The starting design is a 91-residue helical minibinder aimed at a serine/threonine protein kinase; the target sequence shown may be just one domain of that protein.

Target sequence: MSPSWKQFGIKAEFVERVKVKMKNPATKERIKGLLEGITKYDLQDRAKVRKWAKTFAKILNEPLTETQEDQLVNFIIAQKIDPNNMLHLIKLYTMFR

Starting design: NEKESILDDYYFLLFALDIQQSRLFGGGKSGKVSPEYIRKITEQIKKIRSIFNELERRVKNGEDNFEELAEKFDKEFEKLVKIAREMEKSQ

Predicted starting complex, target first:
């Protein structure tokens, strides 16, 4: 059974590059700032999630095609993330291991 | 540098814990979580970070004796999951 994110078309190579780039402390602070104040309602708004995906990609220097943006947006929407729920973050981490 | 790649999952997890810890103190949820759970989670995250700091040091220095710390990290992380589950049930 493929991981849930692969079923959305997200490539394993992309995920690994993100993990490597997230080792940079300045990059982590920029991403943390990007995610500041996000609500569970924001994470169900496709336009907001697409904007965040574009900014996330820019910070990481990982240009996305429009198709890749759609894949990320669809994945995030499908997860129904409540960013105040620790178990949701734990589930996300487990998916990407 | 293959051994450093094992750190990638840990960096991702610790970033997620930073966000969650900030939200516990920052107030989006704070009025509904007892001080006891906030304290338990904060102390557990601190312990997890301490273990990771030494794990990171050993891996980056090429030391082969990091597996015990990785196991300890997993055990302490499972305790955090348990506390989080109890907290969600208490609401």
């Amino acid at each position: 059974m493929s991981p849930s994110w692969k079923q959305f078309g997200i490539k394993a190579e992309f995920v690994e590059r993100v993990k490597v780039k997230m080792k940079n402390p300045a990059t982590k602070e920029r991403i943390k700032g990007l995610l500041e104040g996000i609500t569970k309602y924001d994470l169900q708004d496709r336009a907001k999630v697409r904007k965040w995906a574009k900014t996330f990609a820019k910070i990481l220097n990982e240009p996305l095609t429009e198709t890749q943006e759609d894949q990320l947006v669809n994945f995030i929407i499908a997860q129904k993330i409540d960013p105040n729920n620790m178990l949701h973050l734990i589930k996300l981490y487990t998916m990407f291991r | 540098n293959e051994k450093e790649s094992i750190l990638d999952d840990y960096y991702f997890l610790l970033f997620a814990l930073d966000i969650q810890q900030s939200r516990l103190f920052g107030g989006g949820k704070s009025g509904k979580v007892s001080p006891e759970y906030i304290r338990k989670i904060t102390e557990q995250i601190k312990k997890i970070r301490s273990i990771f700091n030494e794990l990171e040091r050993r891996v980056k220095n090429g030391e082969d004796n990091f597996e015990e710390l990785a196991e300890k990290f997993d055990k302490e992380f499972e305790k955090l999951v348990k506390i989080a589950r109890e907290m969600e049930k208490s609401q």

The binder's first helix supplies most of the interface. Its F15 lies among target M22, K28, I31, K32 and L35, while its F12 and L13 meet target Y93. At one end, binder D8 and D9 form salt bridges with target K23 and K19, respectively; at the other, binder Q20 and R23 hydrogen-bond to the target loop at N84. The second and third helices add nonpolar contacts with target M86, L87 and I90.

All structures here are computed, and every outcome reflects a predicted interface rather than a measured affinity.

## Trial 1: A84→I

The replacement A84→I, in the binder's third helix, is predicted to weaken binding. The alanine rests against target M86, but with isoleucine the complex cannot be modelled reliably. A larger, branched side chain may not fit where the two surfaces come this close.

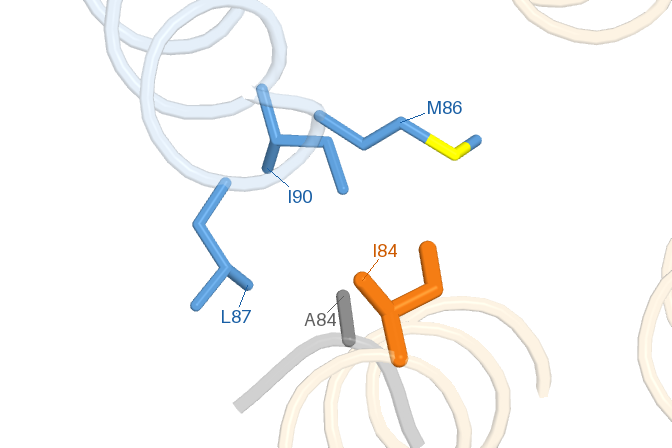
Binder A84→I beside target M86, L87 and I90, with the old side chain in gray, the new one in orange and target residues in blue. Throughout, dashed lines are the polar contacts of just the one model drawn; the text goes by what most predictions agree on, which may be fewer bonds.

## Trial 2: D9→I and K29→Y

With D9→I and K29→Y together, predicted binding is weaker. Binder D9 pairs with target K19 and lies against R97, basic neighbors that suit an acid, while binder K29 only grazes target N84. The variant's placement is uncertain. Losing the salt bridge is a plausible cause, though neither replacement is tested alone.

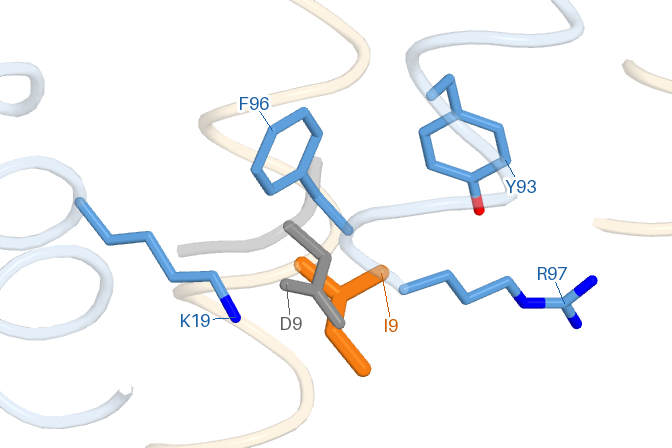
Binder D9→I with target K19, Y93, F96 and R97.

## Trial 3: I41→F

I41→F, in the second helix, scores below the starting design. The isoleucine is one of several binder side chains around target M86, and phenylalanine leaves no dependable binding arrangement. Both are hydrophobic, so the ring's size or shape is the likelier problem.

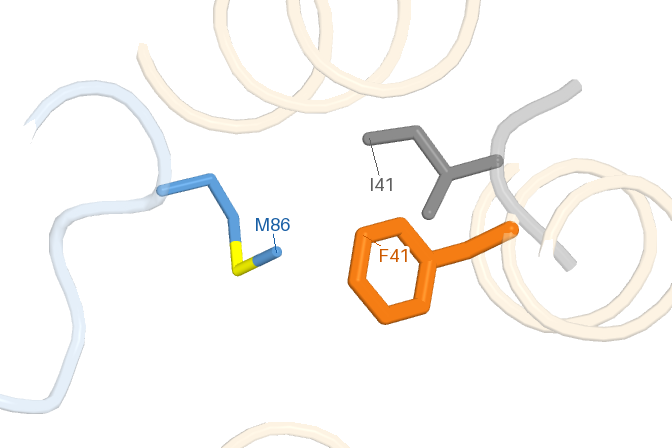
Binder I41→F next to target M86.

## Trial 4: R23→M and E88→Q

The pair R23→M and E88→Q leaves predicted binding about the same and is not kept. Binder R23 hydrogen-bonds to target N84 and the backbone of I38; methionine gives up those bonds and retains only the contact with P83. Binder position 88 stays at the fringe of target N85 and L87. A new salt bridge between binder D74 and target R97 might offset some of the loss.

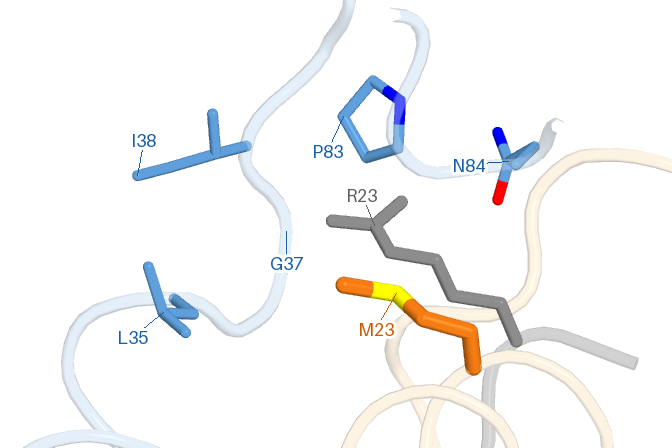
Binder R23→M among target L35, G37, I38, P83 and N84.

## Trial 5: D8→N

D8→N, early in the first helix, is predicted to strengthen binding greatly. The aspartate forms a salt bridge with target K23 but also sits near the negatively charged E16. Asparagine, similar in size and neutral, hydrogen-bonds to K23 instead. Relief of repulsion probably contributes, although binder D9 now lies near E16 itself. Farther away, binder F77 reaches target Y93 and binder E88 meets target L87. This variant becomes the best design so far.

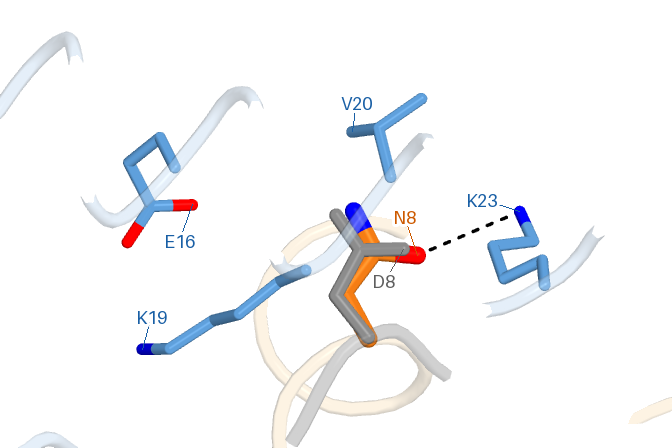
Binder D8→N with target E16, K19, V20 and K23.

## Trial 6: F12→A and K29→V

Combining F12→A with K29→V gives a design expected to be a much weaker binder. Binder F12 sits against the rings of target Y93 and F96, and binder K29 now rests on target N84. No trustworthy complex emerges for the variant. Alanine cannot fill the space of an aromatic ring, which is a likely explanation, but the valine may share the blame.

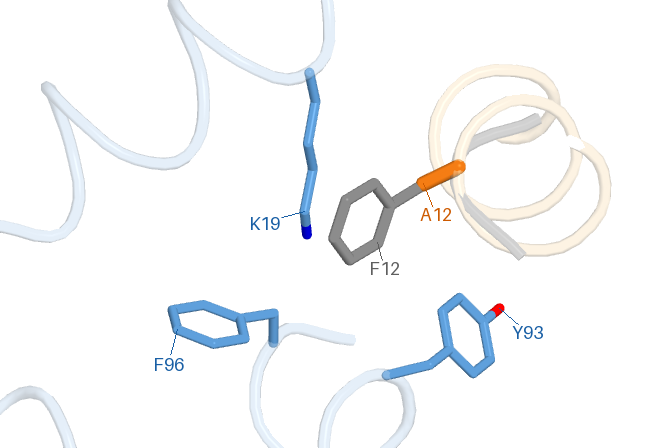
Binder F12→A near target K19, Y93 and F96.

## Trial 7: G27→L

The replacement G27→L is predicted to be damaging. The glycine has no consistent partner on the target, whereas leucine reaches target N84. Meanwhile, binder K29 loses N84, F15 loses target L35 and F77 loses target Y93. The added bulk seems to shift the binder, trading established contacts for a poor match between a nonpolar side chain and a polar loop residue.

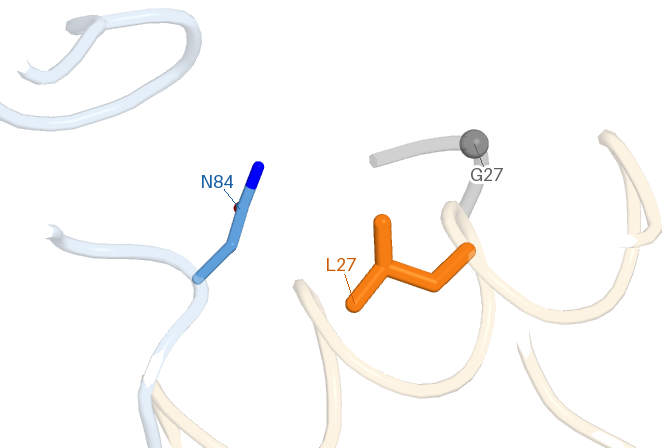
Binder G27→L beside target N84, with the old binder laid onto the new pose.

## Trial 8: Y11→N and F77→L

Y11→N with F77→L scores above the best design so far. Binder Y11 simply leans on target K23; asparagine keeps that contact and adds hydrogen bonds to target K28 and the backbone of M22. In the third helix, leucine retains the phenylalanine's contact with target I90 but not Y93.

Elsewhere, binder L17 meets target M86 and binder E88 hydrogen-bonds to target N85, while binder N8 loses its bond to K23 and F15 leaves target L35. The bonds from N11 are an appealing explanation, but the credit belongs to the pair, and both replacements carry forward.

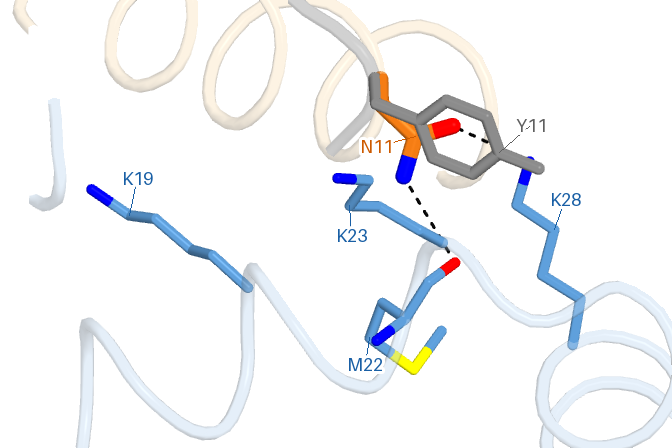
Binder Y11→N with target K19, M22, K23 and K28.

## Trial 9: Y10→V and F15→V

Predicted binding is weaker with Y10→V and F15→V. Binder Y10 only brushes target Y93 and R97, and valine loses even that. At binder position 15, valine still meets target M22 and K28 but falls short of I31 and K32. Several hydrogen bonds also disappear, including the one from binder N11 to K28, although binder N8 regains K23. Shrinking both aromatic residues may loosen the helix's seating; their separate effects are unknown.

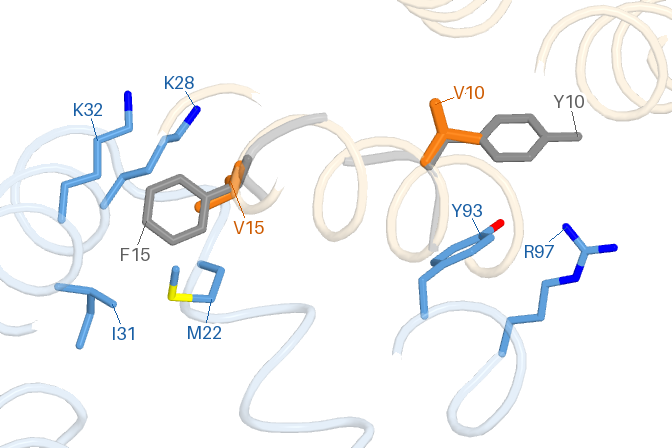
Binder F15→V and Y10→V with target M22, K28, I31, K32, Y93 and R97.

## Trial 10: Q20→S and G26→K

Together, Q20→S and G26→K are predicted to be advantageous. Binder Q20 hydrogen-bonds to the backbone of target N84 and touches M86 and L89; serine keeps only M86. Lysine at binder position 26 comes just within reach of target E36, an opposite charge, where glycine had no regular partner.

Binder F12 settles against target Y93 and F96, and binder L17 gains target I90, while hydrogen bonds from binder R23 to the target P83 backbone and from binder E88 to target N85 lapse. Closer nonpolar packing, charge attraction or both could explain the gain. Both replacements are kept.

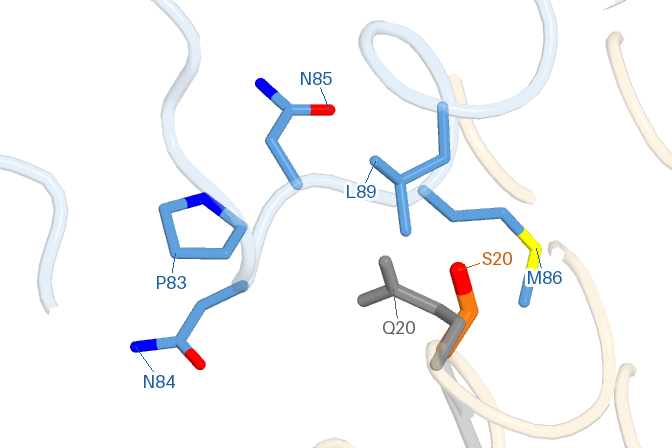
Binder Q20→S among target P83, N84, N85, M86 and L89.

## Trial 11: R23→L

R23→L scores below the best design so far. The binder's arginine now hydrogen-bonds to target N84 and the backbones of L35 and I38, whereas leucine merely touches P83. Binder I19 also loses target L89, and binder L77 loses target Y93, while the D74 salt bridge to target R97 reappears.

Methionine gave up hydrogen bonds here without a net cost in trial 4, so their loss may not be the whole story. Leucine's branched shape could matter, as could the different surrounding sequence.

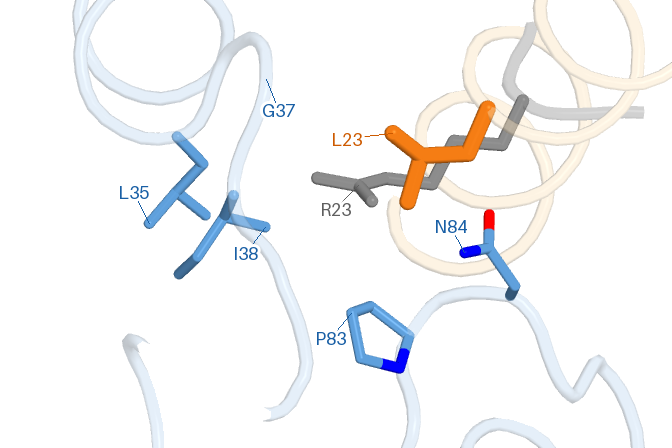
Binder R23→L with target L35, G37, I38, P83 and N84.

## Trial 12: Y10→F

Y10→F is predicted to be tolerated, with essentially no change in binding, and is not adopted. Either ring only skims target Y93, with phenylalanine also brushing R97. The binder tyrosine's hydroxyl appears to add little at this edge of the interface.

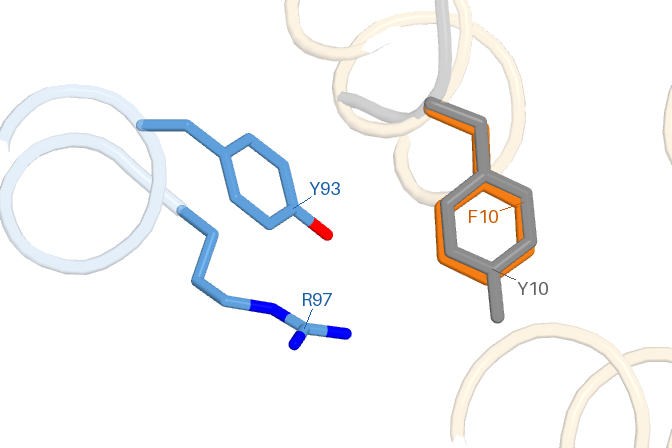
Binder Y10→F near target Y93 and R97.

## Trial 13: S5→G and L13→F

The variant with S5→G and L13→F is expected to be a weaker binder. Glycine drops binder S5's faint contact with target E16. Phenylalanine keeps binder L13's contact with target Y93 and adds I90, but binder L17 loses I90, and binder F12 moves from Y93 and F96 to target K19 and M22. The larger ring may displace its neighbors, while glycine could also destabilize the helix.

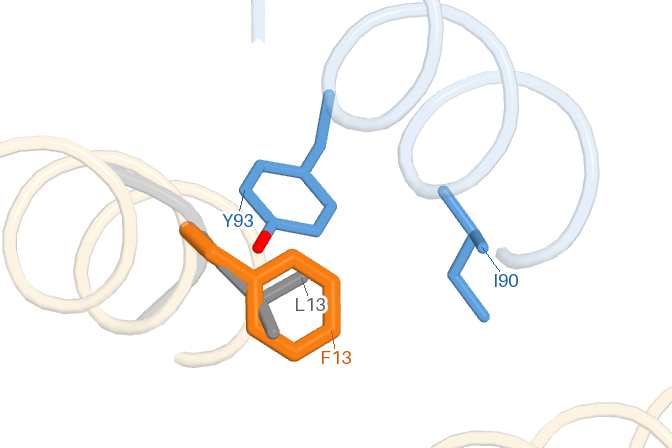
Binder L13→F against target I90 and Y93.

## Trial 14: A16→L

With A16→L, midway along the first helix, predicted binding is stronger. The alanine scarcely reaches target L89; leucine lies against both L89 and Y93. Binder A84 also gains contact with target M86, although binder I19 loses L89. Leucine suits a helix and appears to fill spare room over a hydrophobic surface. The replacement joins the best design so far.

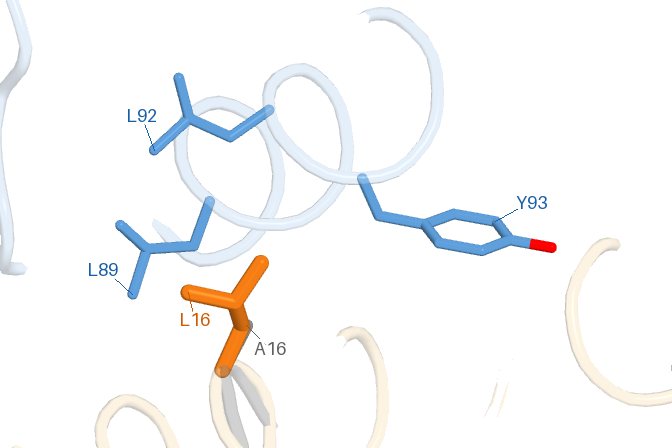
Binder A16→L with target L89, L92 and Y93.

## Trial 15: N11→Q and F15→R

N11→Q together with F15→R is predicted to weaken binding severely. Binder N11 hydrogen-bonds to target M22 and K28, and binder F15 nestles among M22, K28, I31 and K32. The variant has no reliably modelled position on the target. Arginine would bring positive charge to a nonpolar patch flanked by lysines, and the longer glutamine may misplace the amide; either could be responsible.

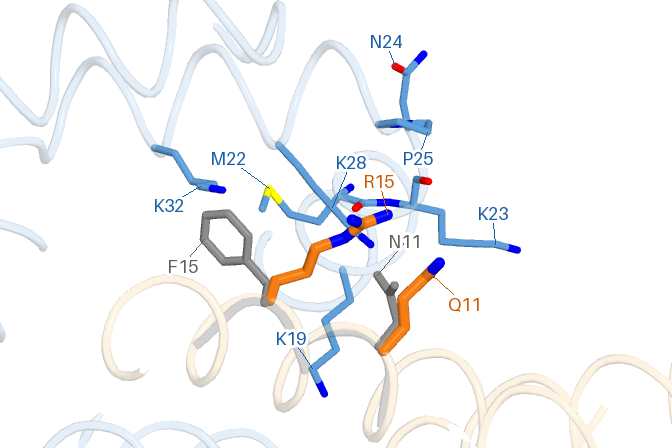
Binder F15→R and N11→Q near target K19, M22, K23, K28 and K32, with the variant laid onto the earlier design's pose.

## Trial 16: F15→I

F15→I scores about level with the best design so far, so the phenylalanine stays. Isoleucine holds target M22 and K28 but releases I31 and K32. Binder F12 and D18 pick up M22 and K32, respectively, perhaps compensating. An aromatic ring therefore seems optional here. Valine made the same contacts in trial 9, so that outcome cannot simply be blamed on losing I31 and K32.

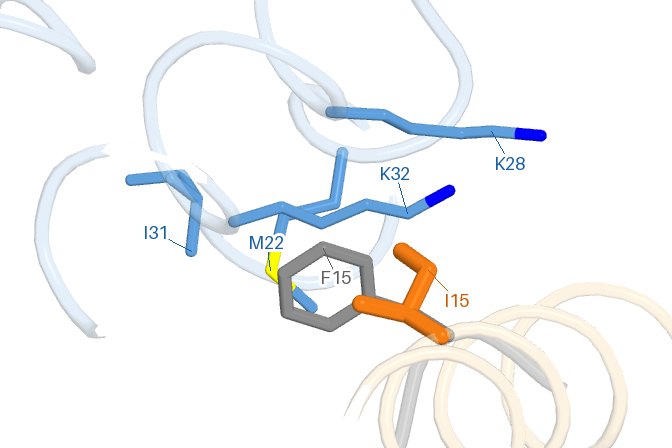
Binder F15→I among target M22, K28, I31 and K32.

## Trial 17: L13→W

Predicted binding is far weaker with L13→W. Tryptophan extends binder L13's contact with target Y93 to L89 and I90, yet binder F12 loses Y93 and F96, and binder D9 loses target R97. F12 was dislodged in trial 13 as well. This single replacement supports the inference that a large ring at position 13 gains contacts at its neighbors' expense.

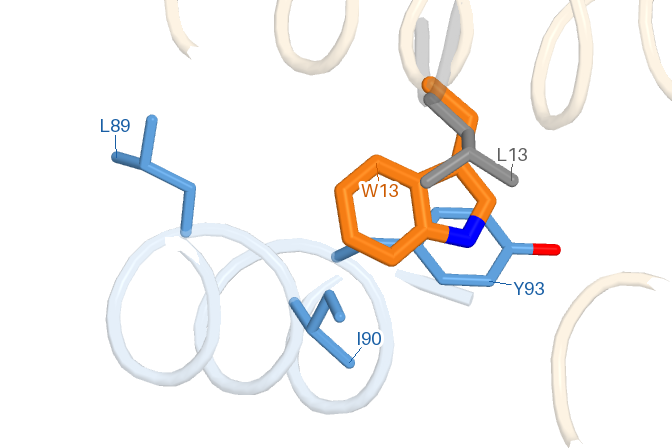
Binder L13→W against target L89, I90 and Y93.

## Trial 18: E88→S

E88→S, near the end of the third helix, makes no real difference to predicted binding and is set aside. The glutamate rests on target N85, while serine only glances off L87. This peripheral position seems to need neither length nor charge.

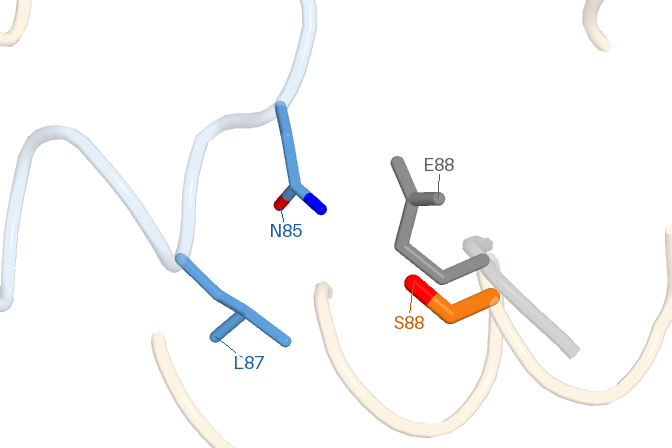
Binder E88→S beside target N85 and L87.

## Trial 19: V81→I and E88→N

V81→I with E88→N is expected to bind about as well as the best design so far, and neither is retained. Isoleucine adds target L87 to the valine's contact with I90, and asparagine hydrogen-bonds to target N85, which glutamate only touched. Binder Y10 also moves against target Y93. The contacts do not explain why these additions bring no gain.

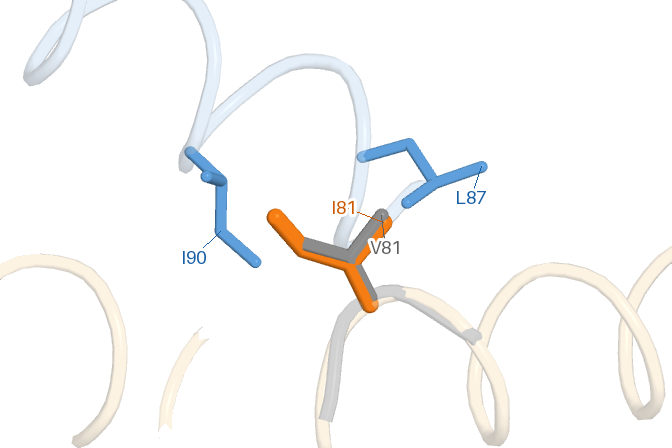
Binder V81→I with target L87 and I90.

## The resulting design

The best design overall comes from trial 14 and carries D8→N, Y11→N, A16→L, Q20→S, G26→K and F77→L. It is predicted to bind much more strongly than the start, and its interface is modelled with confidence. In this complex, binder D18 and K26 form salt bridges with target K32 and E36, respectively, and binder L77 lies against target Y93.

Final design: NEKESILNDYNFLLFLLDISQSRLFKGGKSGKVSPEYIRKITEQIKKIRSIFNELERRVKNGEDNFEELAEKFDKELEKLVKIAREMEKSQ

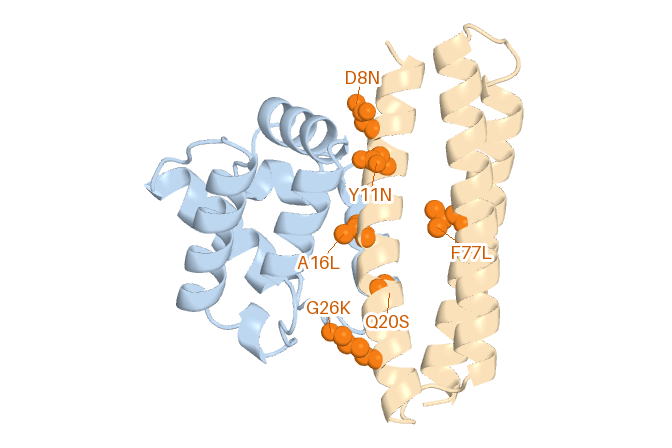
The whole final complex, with the target in pale blue, the binder in pale orange and side chains that differ from the start as orange spheres.

## What this target wants

The predictions favor closely fitted hydrophobic side chains over target M86, L89, I90, Y93 and F96: on the binder, phenylalanine at 12 and leucines at 13, 16 and 17. Binder position 15 suits phenylalanine or isoleucine against target M22 and K28. Around target M86, the binder's I41 and small A84 fare better than bulkier alternatives.

At the polar margins, the predictions favor neutral asparagine at binder position 8, near target E16, and support keeping D9 for target K19 and R23 for the target backbone at L35 and I38. Binder N11 with L77, and S20 with K26, are favored as pairs. Binder position 88 accepts several polar residues, and position 10 takes tyrosine or phenylalanine.

They argue against large rings at binder positions 13 and 41, isoleucine at 84, and leucine at 23 or 27. Stripping the ring from 12 or placing a positive charge at 15 also looks risky, though each is seen only alongside another replacement. Added bulk is favored where it appears to fill a gap without pushing neighboring side chains off the target.